Our target today is the LigA-subunit domain of an extradiol ring-cleavage dioxygenase, LigAB type, from Alphaproteobacteria. Enzymes of this family open aromatic rings using oxygen. The stretch we work with, which may be one domain of the protein, reads:
MTQIATERALWDVTSGPDKIQQYMADPDAFLAPYGMSDEEKALMKEKNVKALADQGHSHMLLMLFFVAVSGGFSALPEYLGALNGPAQ

The site is mostly helical and mostly greasy. Trp11, Ile20, Met60, Leu61, Met63, Leu64, Val67, Ala68, Phe73, Leu76, Pro77 and Leu80 supply the hydrophobic surface. Thr14, Ser15 and Ser74 add a few polar points, and Gly16 and Gly72 sit in loops.

The binder is a helical miniprotein of 87 residues, and it starts as:
SEEERRKELLAEIAYLIMMIHYYAAKEKGRSEEEIEKALRYFRRFLRRVMGLEIDLEEARRRARRALKESSAEELIKELKELLRRWR

Here is the predicted structure of the unmutated complex.
């Protein structure tokens, strides 16, 4: 149930530039209405895409979220490293 | 123009991301429906967030070629090279 809420939040953050800006300005306020657990909110705020992927969230959606909140496509190498662990 | 060149590079980055996604999804045995849904979502993101229109049929053609001619590791290496130029 909270996994669905987290998926909704991820889709909404990545839905357009206004939502990205709104999320970046105050993530707690953005996430408050979604019925997410404190753990899931923390994972999003920490950009812990590895943990979110392990919970079963879409890798495309996680990539877009990471890119959106990390300054664009130049963050993709960092995303790939985070997803595969510290060695790469 | 410089703006046109940046749009072309962004499009190449986007196609390569779609190729990598398609490759990984096929290796995991994902259905064509799941793959297509993710590609349509990515196209919508590119349009709304990046101002870039891409051709899904061209993306599909490139992805199918990549499955025959490349490895995921090669595609990721190419992506990192393009991203270096993007900055």
């Amino acid at each position: 149930m909270t996994q669905i809420a987290t998926e909704r939040a991820l889709w909404d953050v990545t839905s357009g530039p206004d939502k990205i800006q709104q999320y970046m300005a105050d993530p707690d306020a953005f996430l408050a209405p979604y019925g997410m657990s404190d753990e899931e909110k923390a994972l999003m705020k920490e950009k812990n895409v590895k943990a979110l992927a392990d919970q079963g969230h879409s890798h495309m959606l996680l990539m877009l979220f990471f890119v959106a909140v990390s300054g664009g496509f130049s963050a993709l190498p960092e995303y790939l490293g985070a997803l595969n662990g510290p060695a790469q | 123009s410089e703006e046109e060149r940046r749009k072309e590079l962004l499009a190449e980055i986007a196609y390569l991301i779609m190729m990598i996604h398609y490759y990984a999804a096929k290796e995991k045995g994902r259905s064509e429906e799941e793959i297509e849904k993710a590609l349509r979502y990515f196209r919508r993101f590119l349009r709304r967030v990046m101002g870039l229109e891409i051709d899904l049929e061209e993306a599909r053609r490139r992805a199918r070629r990549a499955l025959k001619e490349s490895s995921a590791e090669e595609l990721i290496k190419e992506l990192k090279e393009l991203l270096r130029r993007w900055r």

Its helices 1, 2 and 4 face the target. In the model, Phe73 of the target is the busiest contact, touched by Leu10, Ile13, Ile17, Phe42, Leu46, Met50 and Leu83 of the binder. One caution: every structure and every binding effect I describe is a computed prediction, plausible perhaps, but not a measurement.

We begin by trying four substitutions together: alanine 14 to serine, arginine 30 to glutamate, alanine 38 to asparagine and arginine 87 to asparagine. Binding to the target rises, per the model, and this becomes the best design so far. The clearest change is at position 87, in the loop at the binder's end. Arg87 only grazes the target's Ser74, whereas Asn87 packs against it and hydrogen-bonds to it. A small polar side chain plausibly suits that serine. Position 38, on helix 2, keeps its contact with Met60, Ser14 adds a faint touch on Phe73, and residue 30 stays clear of the target. The four come as a set, so none earns the credit alone.

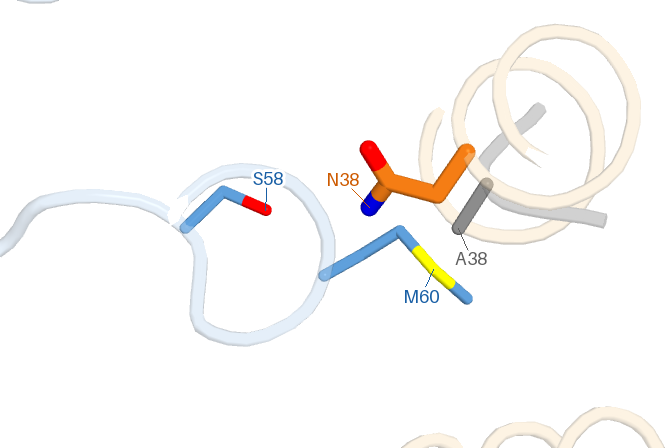
Alanine 38 to asparagine in the binder, old side chain gray and new one orange, with the target's Ser58 and Met60 in blue. Dashes in these pictures mark polar contacts in a single prediction; a bond that most other predictions lack is treated as absent in the text.

Next, isoleucine 17 to leucine with tryptophan 86 to tyrosine in the binder. The pair is expected to raise affinity for the target, and we carry it forward. Leu17, on helix 1, rests on Met63, Phe73 and Leu76, just as Ile17 does. Tyr86, on helix 4, keeps Trp86's contact with Phe73. Elsewhere, Arg44 gains a hydrogen bond to Thr14, while Leu46 and Met50 let go of Phe73. The contacts at the two changed positions don't explain the gain.

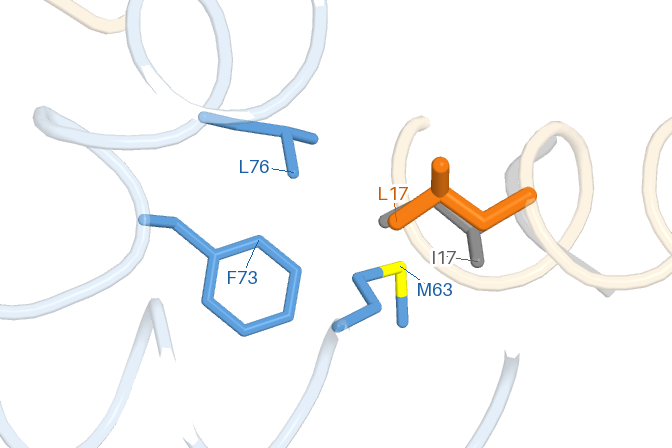
Isoleucine 17 to leucine, beside the target's Met63, Phe73 and Leu76.

The next design combines histidine 21 to valine, glutamate 30 to lysine, phenylalanine 42 to methionine and arginine 48 to glycine. For the binder carrying all four, the association with the target is predicted to be strongly disfavored relative to the best design so far, which stays in place. Before the change, His21 packs on Met60, Phe42 covers Met60, Met63, Leu64 and Phe73, and Arg48 hydrogen-bonds to the backbone of Ser15. Afterwards the model settles on no reliable docked arrangement, so there are no new contacts to read. Glycine has no side chain to replace arginine's hydrogen bond, which may contribute, but four changes at once leave the cause open.

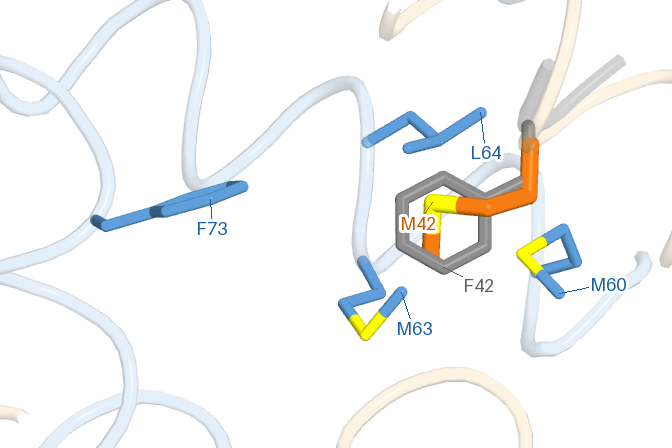
Phenylalanine 42 to methionine, with the target's Met60, Met63, Leu64 and Phe73.

Now we try arginine 44 to leucine, leucine 46 to methionine, arginine 48 to glycine and asparagine 87 to methionine; binding to the target drops sharply, per the model, and the design is set aside. This time the contacts are readable. Arg44 packs on Trp11 and Ser15 and hydrogen-bonds to Thr14 and to the backbone of Trp11; Leu44 keeps only the packing on Trp11. Gly48 loses the bond to Ser15's backbone. Met87 still packs on Ser74 and reaches Pro77, but its hydrogen bond to Ser74 is gone. Met46 does pack better on Phe73. Three polar side chains are traded for nonpolar ones or none, and the lost hydrogen bonds are a likely part of the cost.

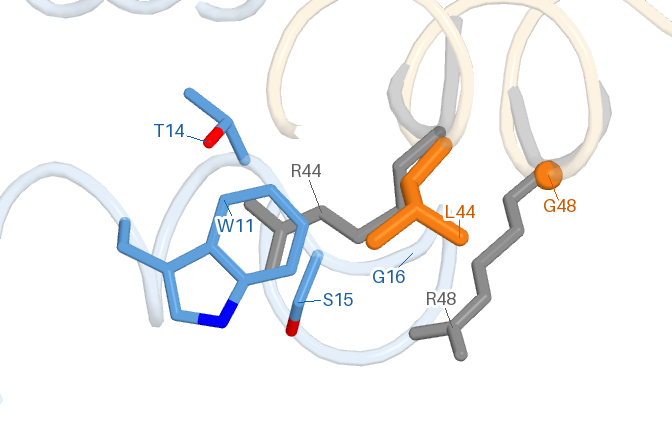
Arginine 44 to leucine and arginine 48 to glycine, near the target's Trp11, Thr14, Ser15 and Gly16.

Phenylalanine 42 to methionine now comes alone. In the binder, this substitution is expected to raise affinity for the target, and it becomes part of the best design so far. Met42, in the middle of helix 2, touches the same four residues as Phe42: Met60, Met63, Leu64 and Phe73. Around it, Leu46 and Met50 regain Phe73, Asn87 adds a hydrogen bond to the backbone of Ser74, and Ile13 loses Phe73. Methionine's flexible side chain may simply fit this greasy patch more easily. Because nothing else changes, the predicted gain belongs to this substitution.

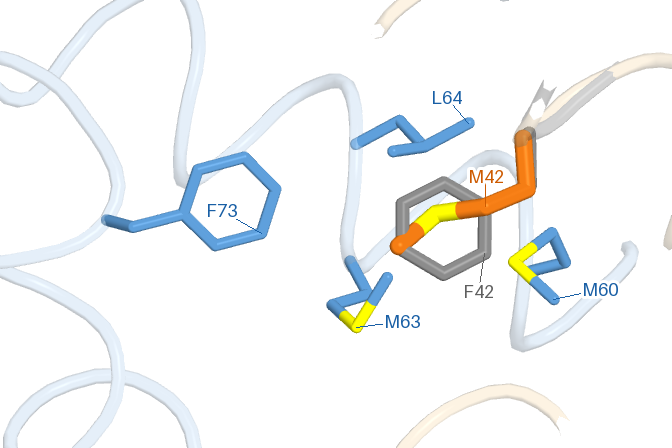
Phenylalanine 42 to methionine as a single change, facing the target's Met60, Met63, Leu64 and Phe73.

The following design carries glutamate 36 to aspartate, leucine 39 to valine, tyrosine 41 to arginine and methionine 42 back to phenylalanine. For this binder, the association with the target is predicted to be far less favored than for the best design so far, which we keep. Positions 36 and 39 touch nothing on the target before or after. Tyr41 packs on Trp11 and Leu61, while Arg41 holds only Trp11. Phe42 loses Phe73, Leu17 loses Leu76, and Asn38 loses both Met60 and its hydrogen bond to Ser58. A charged arginine is probably a poor partner for Leu61, though the blame can't be divided among the four.

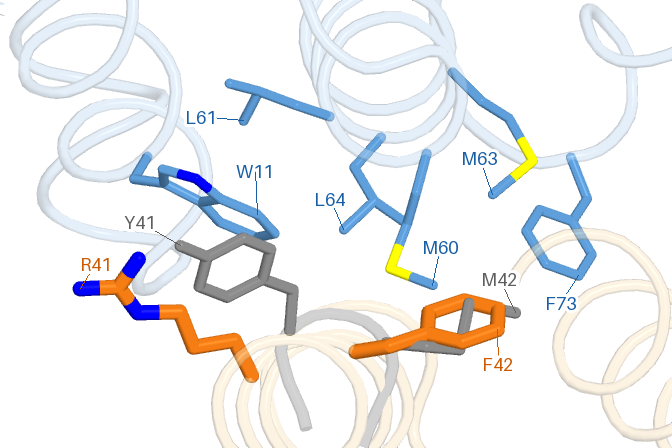
Methionine 42 to phenylalanine and tyrosine 41 to arginine, with the target's Trp11, Met60, Leu61, Met63, Leu64 and Phe73.

We try arginine 48 to glycine by itself; binding to the target drops heavily, per the model, so Arg48 stays. In the best design so far, this helix 2 side chain hydrogen-bonds to the backbone of Ser15. With glycine, no dependable pose emerges. Since this is the only change, the predicted loss is due to it in this background, and the missing polar side chain is the natural suspect.

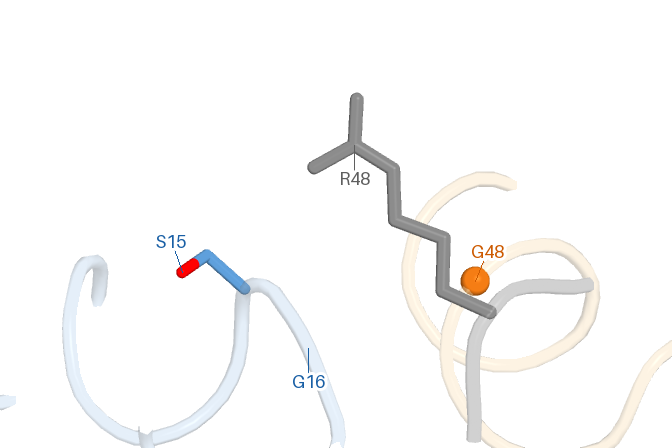
Arginine 48 to glycine, near the target's Ser15 and Gly16.

Leucine 10 to alanine, leucine 46 to histidine, leucine 79 to phenylalanine and asparagine 87 to glutamate, together in the binder, are expected to lower affinity for the target by a wide margin. None is kept. Beforehand, Leu10 and Leu46 pack on Phe73, Leu79 packs on Leu76, and Asn87 hydrogen-bonds to Ser74. The modelled complex then becomes too uncertain to show what replaces them. Alanine is smaller and histidine more polar than leucine, so weaker cover over Phe73 is a reasonable guess, no more.

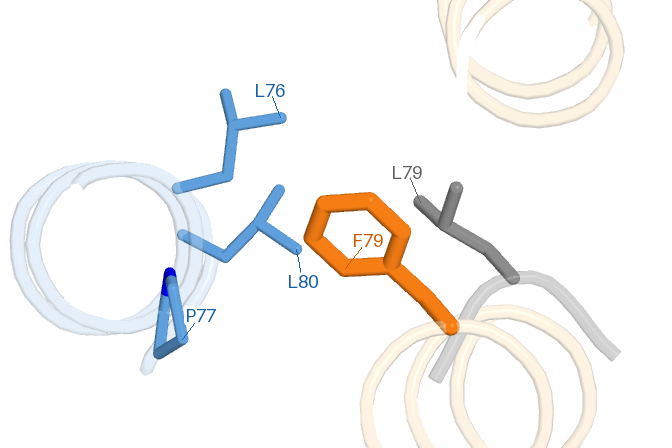
Leucine 79 to phenylalanine, beside the target's Leu76, Pro77 and Leu80.

For the binder carrying tyrosine 23 to histidine, the association with the target is predicted to be on par with the best design so far, and we leave Tyr23 as it is. This helix 1 residue has no steady target contact in either form. That fits the flat result: a side chain away from the interface has little direct say in binding.

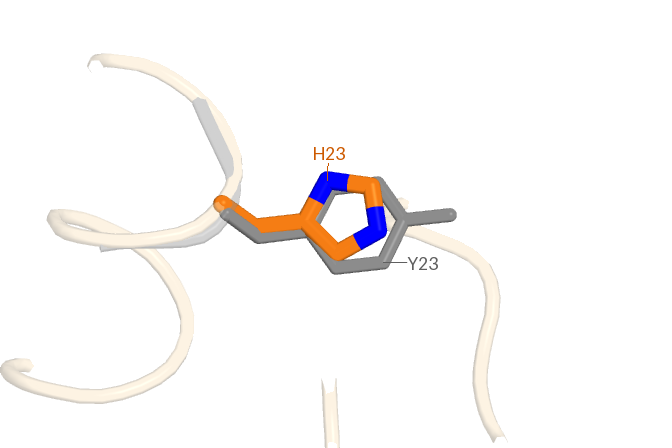
Tyrosine 23 to histidine, at a position with no target residue close enough to draw.

Four substitutions on helix 2 come next: tyrosine 41 to phenylalanine, phenylalanine 45 to histidine, arginine 48 to phenylalanine and methionine 50 to glutamine. We try them together; binding to the target falls steeply, per the model, and the best design so far is unchanged. Phe45 is the one to notice here. It packs on Thr14, Leu64, Val67, Ala68 and Phe73, a largely hydrophobic pocket, and histidine is more polar. Glutamine likewise replaces a greasy Met50 on Phe73. Those swaps plausibly hurt, but the new pose is unreliable and the losses can't be separated.

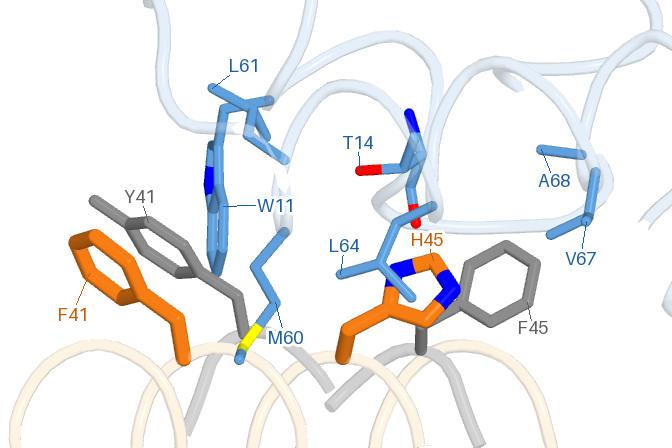
Phenylalanine 45 to histidine and tyrosine 41 to phenylalanine, with the target's Trp11, Thr14, Met60, Leu61, Leu64, Val67 and Ala68.

Histidine 21 to tyrosine, phenylalanine 45 to tyrosine, leucine 79 to threonine and leucine 83 to phenylalanine in the binder are expected to lower affinity for the target substantially, so we go back to the best design so far. There, His21 sits on Met60, Leu79 on Leu76, and Leu83 on Leu76 and Pro77. With the four replacements, the model offers no trustworthy interface. Tyr45 would bring a hydroxyl to a mostly greasy pocket, which may be unwelcome, but the other three changes cloud the reading.

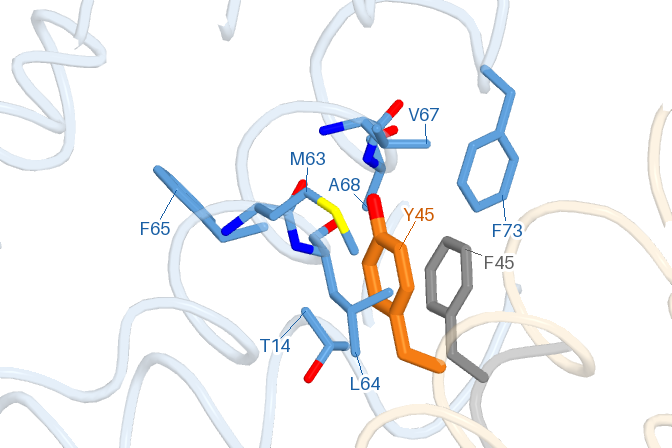
Phenylalanine 45 to tyrosine, laid onto the earlier design's pose, with the target's Thr14, Met63, Leu64, Phe65, Val67, Ala68 and Phe73.

For the binder carrying leucine 17 to methionine alone, the association with the target is predicted to be disfavored relative to the best design so far, and Leu17 remains. Met17 still packs on Met63, Phe73 and Leu76. Tyr41 even gains hydrogen bonds to the backbone of Trp11 and Thr14, while losing Leu61; Asn38 loses Ser58, and Met42 loses Met63. These mixed contacts don't settle why leucine does better.

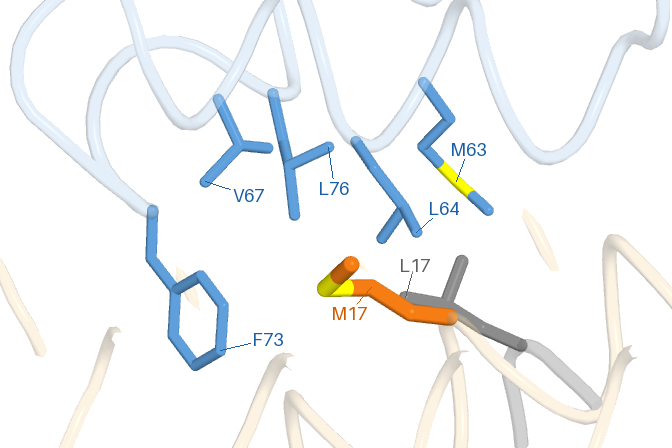
Leucine 17 to methionine, facing the target's Met63, Leu64, Val67, Phe73 and Leu76.

We try phenylalanine 45 to tryptophan with arginine 48 to threonine; binding to the target drops severely, per the model, and neither is adopted. Phe45 loses its well-defined place in the pocket, and Arg48 its bond to Ser15's backbone, as the predicted pose becomes unreliable. Tryptophan is bulkier than phenylalanine and may crowd the site, but the change at 48 could matter just as much.

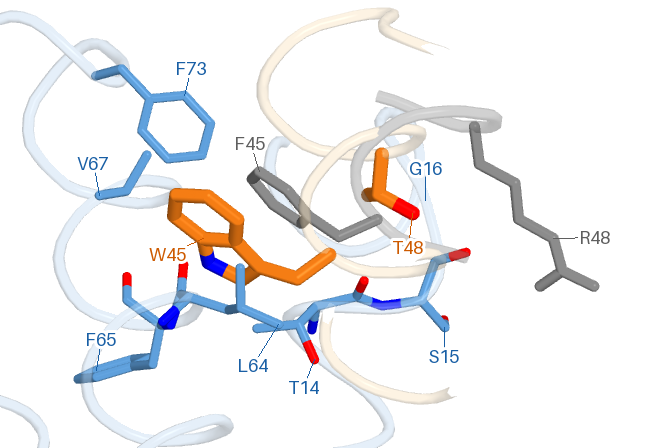
Phenylalanine 45 to tryptophan and arginine 48 to threonine, laid onto the earlier design's pose, with the target's Thr14, Ser15, Gly16, Leu64, Phe65, Val67 and Phe73.

Leucine 10 to glycine, leucine 46 to phenylalanine, arginine 48 to glycine and methionine 50 to leucine in the binder are, as a set, expected to raise affinity for the target. This is now the best design so far. Gly10 barely reaches Phe73, and Gly48 gives up the bond to Ser15. Against that, Phe46 packs on Leu64 as well as Phe73, and Leu50 adds Val67 to its contact with Phe73. Tyr41 gains hydrogen bonds to the backbone of Trp11 and Thr14. The broader hydrophobic cover may offset what is lost, and glycine 48, so costly alone, is evidently tolerated in this company.

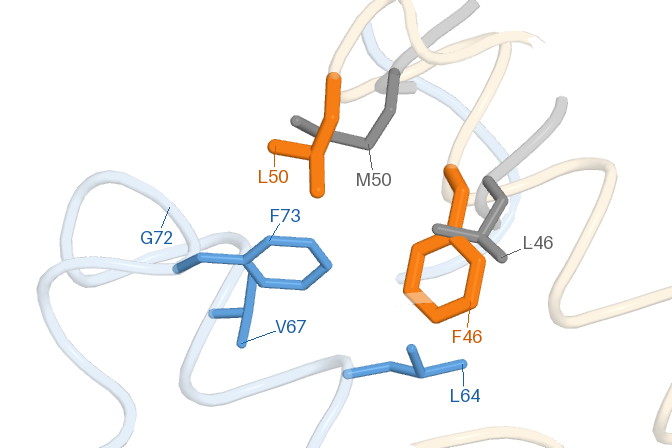
Methionine 50 to leucine and leucine 46 to phenylalanine, with the target's Leu64, Val67, Gly72 and Phe73.

The next binder carries phenylalanine 46 to leucine, leucine 50 to phenylalanine, lysine 80 to arginine and asparagine 87 to tyrosine. For it, the association with the target is predicted to be greatly disfavored relative to the best design so far, which we retain. Leu46 lets go of Leu64. Phe50 keeps Val67 and Phe73 and adds Gly72, and Arg80 still packs on Leu80. Tyr87 packs on Phe73 and Ser74 but loses both hydrogen bonds at Ser74, and neighboring Tyr86 loses its contacts with the same two residues. Extra aromatic bulk at 87 perhaps displaces Tyr86, though that is only one of four changes.

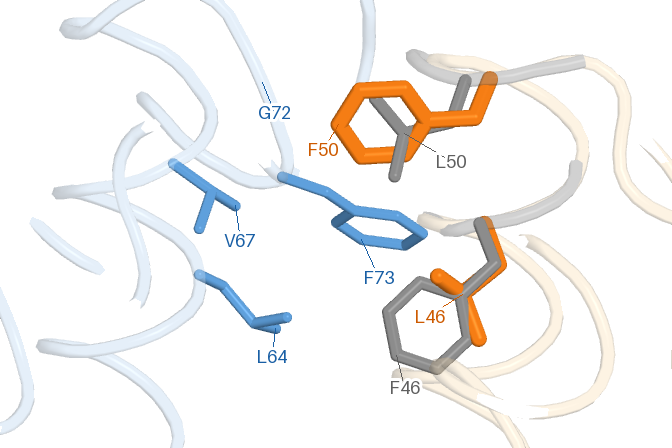
Leucine 50 to phenylalanine and phenylalanine 46 to leucine, near the target's Leu64, Val67, Gly72 and Phe73.

We try leucine 17 to histidine with tyrosine 41 to phenylalanine; binding to the target drops far, per the model, and both are left behind. His17 loses Met63, Phe73 and Leu76 altogether. Tyr41 hydrogen-bonds to Thr14 and to the backbone of Trp11, Thr14 and Ser15; Phe41, without the hydroxyl, makes none of these bonds and packs only on Ser15. The whole pose shifts too. A polar side chain at 17 and a missing hydroxyl at 41 are both plausible causes.

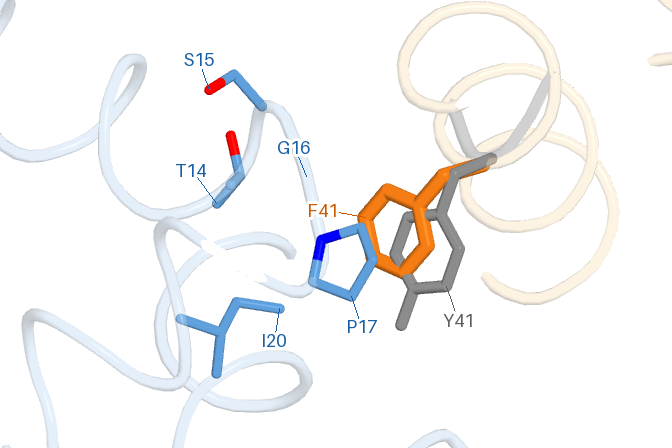
Tyrosine 41 to phenylalanine, with the old binder laid onto the new pose and the target's Thr14, Ser15, Gly16, Pro17 and Ile20.

Tyrosine 41 to leucine, phenylalanine 46 to tyrosine, leucine 50 to valine and leucine 83 to arginine, combined in the binder, are expected to lower affinity for the target dramatically. The best design so far stands. Tyr41's hydrogen bonds, Phe46's packing on Leu64 and Phe73, Leu50's on Val67 and Phe73, and Leu83's on Leu76 and Pro77 all lose their reliable placement. A charged arginine facing Leu76 and Pro77 looks unfavorable, but the effects can't be told apart.

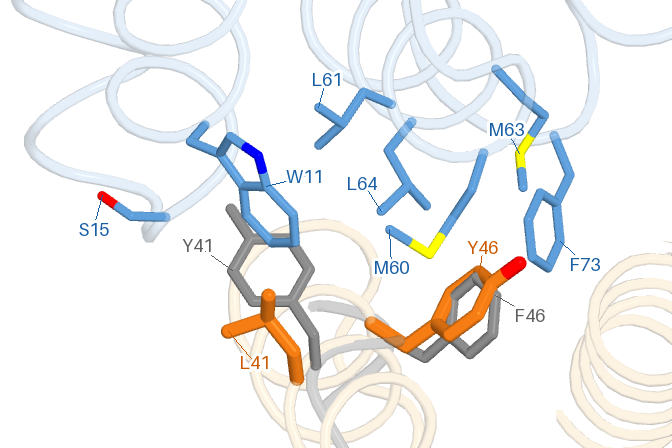
Tyrosine 41 to leucine and phenylalanine 46 to tyrosine, laid onto the earlier design's pose, with the target's Trp11, Ser15, Met60, Leu61, Met63, Leu64 and Phe73.

So the overall best is the design that brings in Gly10, Phe46, Gly48 and Leu50, on top of the earlier accepted changes. It is predicted to bind far better than the starting binder, and its modelled interface is confident. Its sequence is:
SEEERRKELGAEISYLLMMIHYYAAKEKGESEEEIEKNLRYMRRFFRGVLGLEIDLEEARRRARRALKESSAEELIKELKELLRRYN

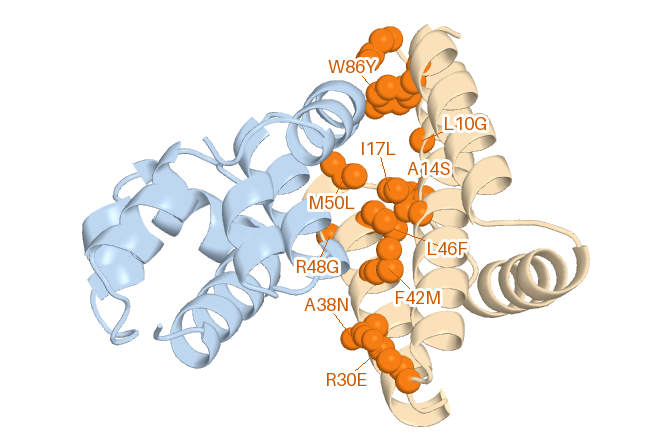
The whole final complex, target pale blue and binder pale orange, with the side chains that differ from the start as orange spheres.

What does this target want from a binder? The predictions favor a greasy core on helices 1 and 2 gathered around Phe73. Leucine suits position 17: methionine alone is worse there, and histidine falls in a losing pair. Methionine beats phenylalanine at 42 when tested alone. Phenylalanine at 46 and leucine at 50 belong to the winning set, though their separate shares are unknown. Phe45 fills the pocket by Leu64, Val67 and Ala68; histidine, tyrosine and tryptophan there all appear in losing combinations.

At the edges, the predictions favor polar groups that meet polar partners. Keep Tyr41 for Trp11, Thr14 and Ser15, and Asn87 for Ser74; every replacement at either position comes in a losing group, so the evidence is suggestive, not isolated. On helix 4, Leu83 is best left to cover Leu76 and Pro77, with the same reservation. Position 48 depends on context: glycine is costly alone, yet accepted alongside Gly10, Phe46 and Leu50. Avoid putting charge or extra polarity against the hydrophobic patch, and don't expect much from positions such as 23 that never meet the target.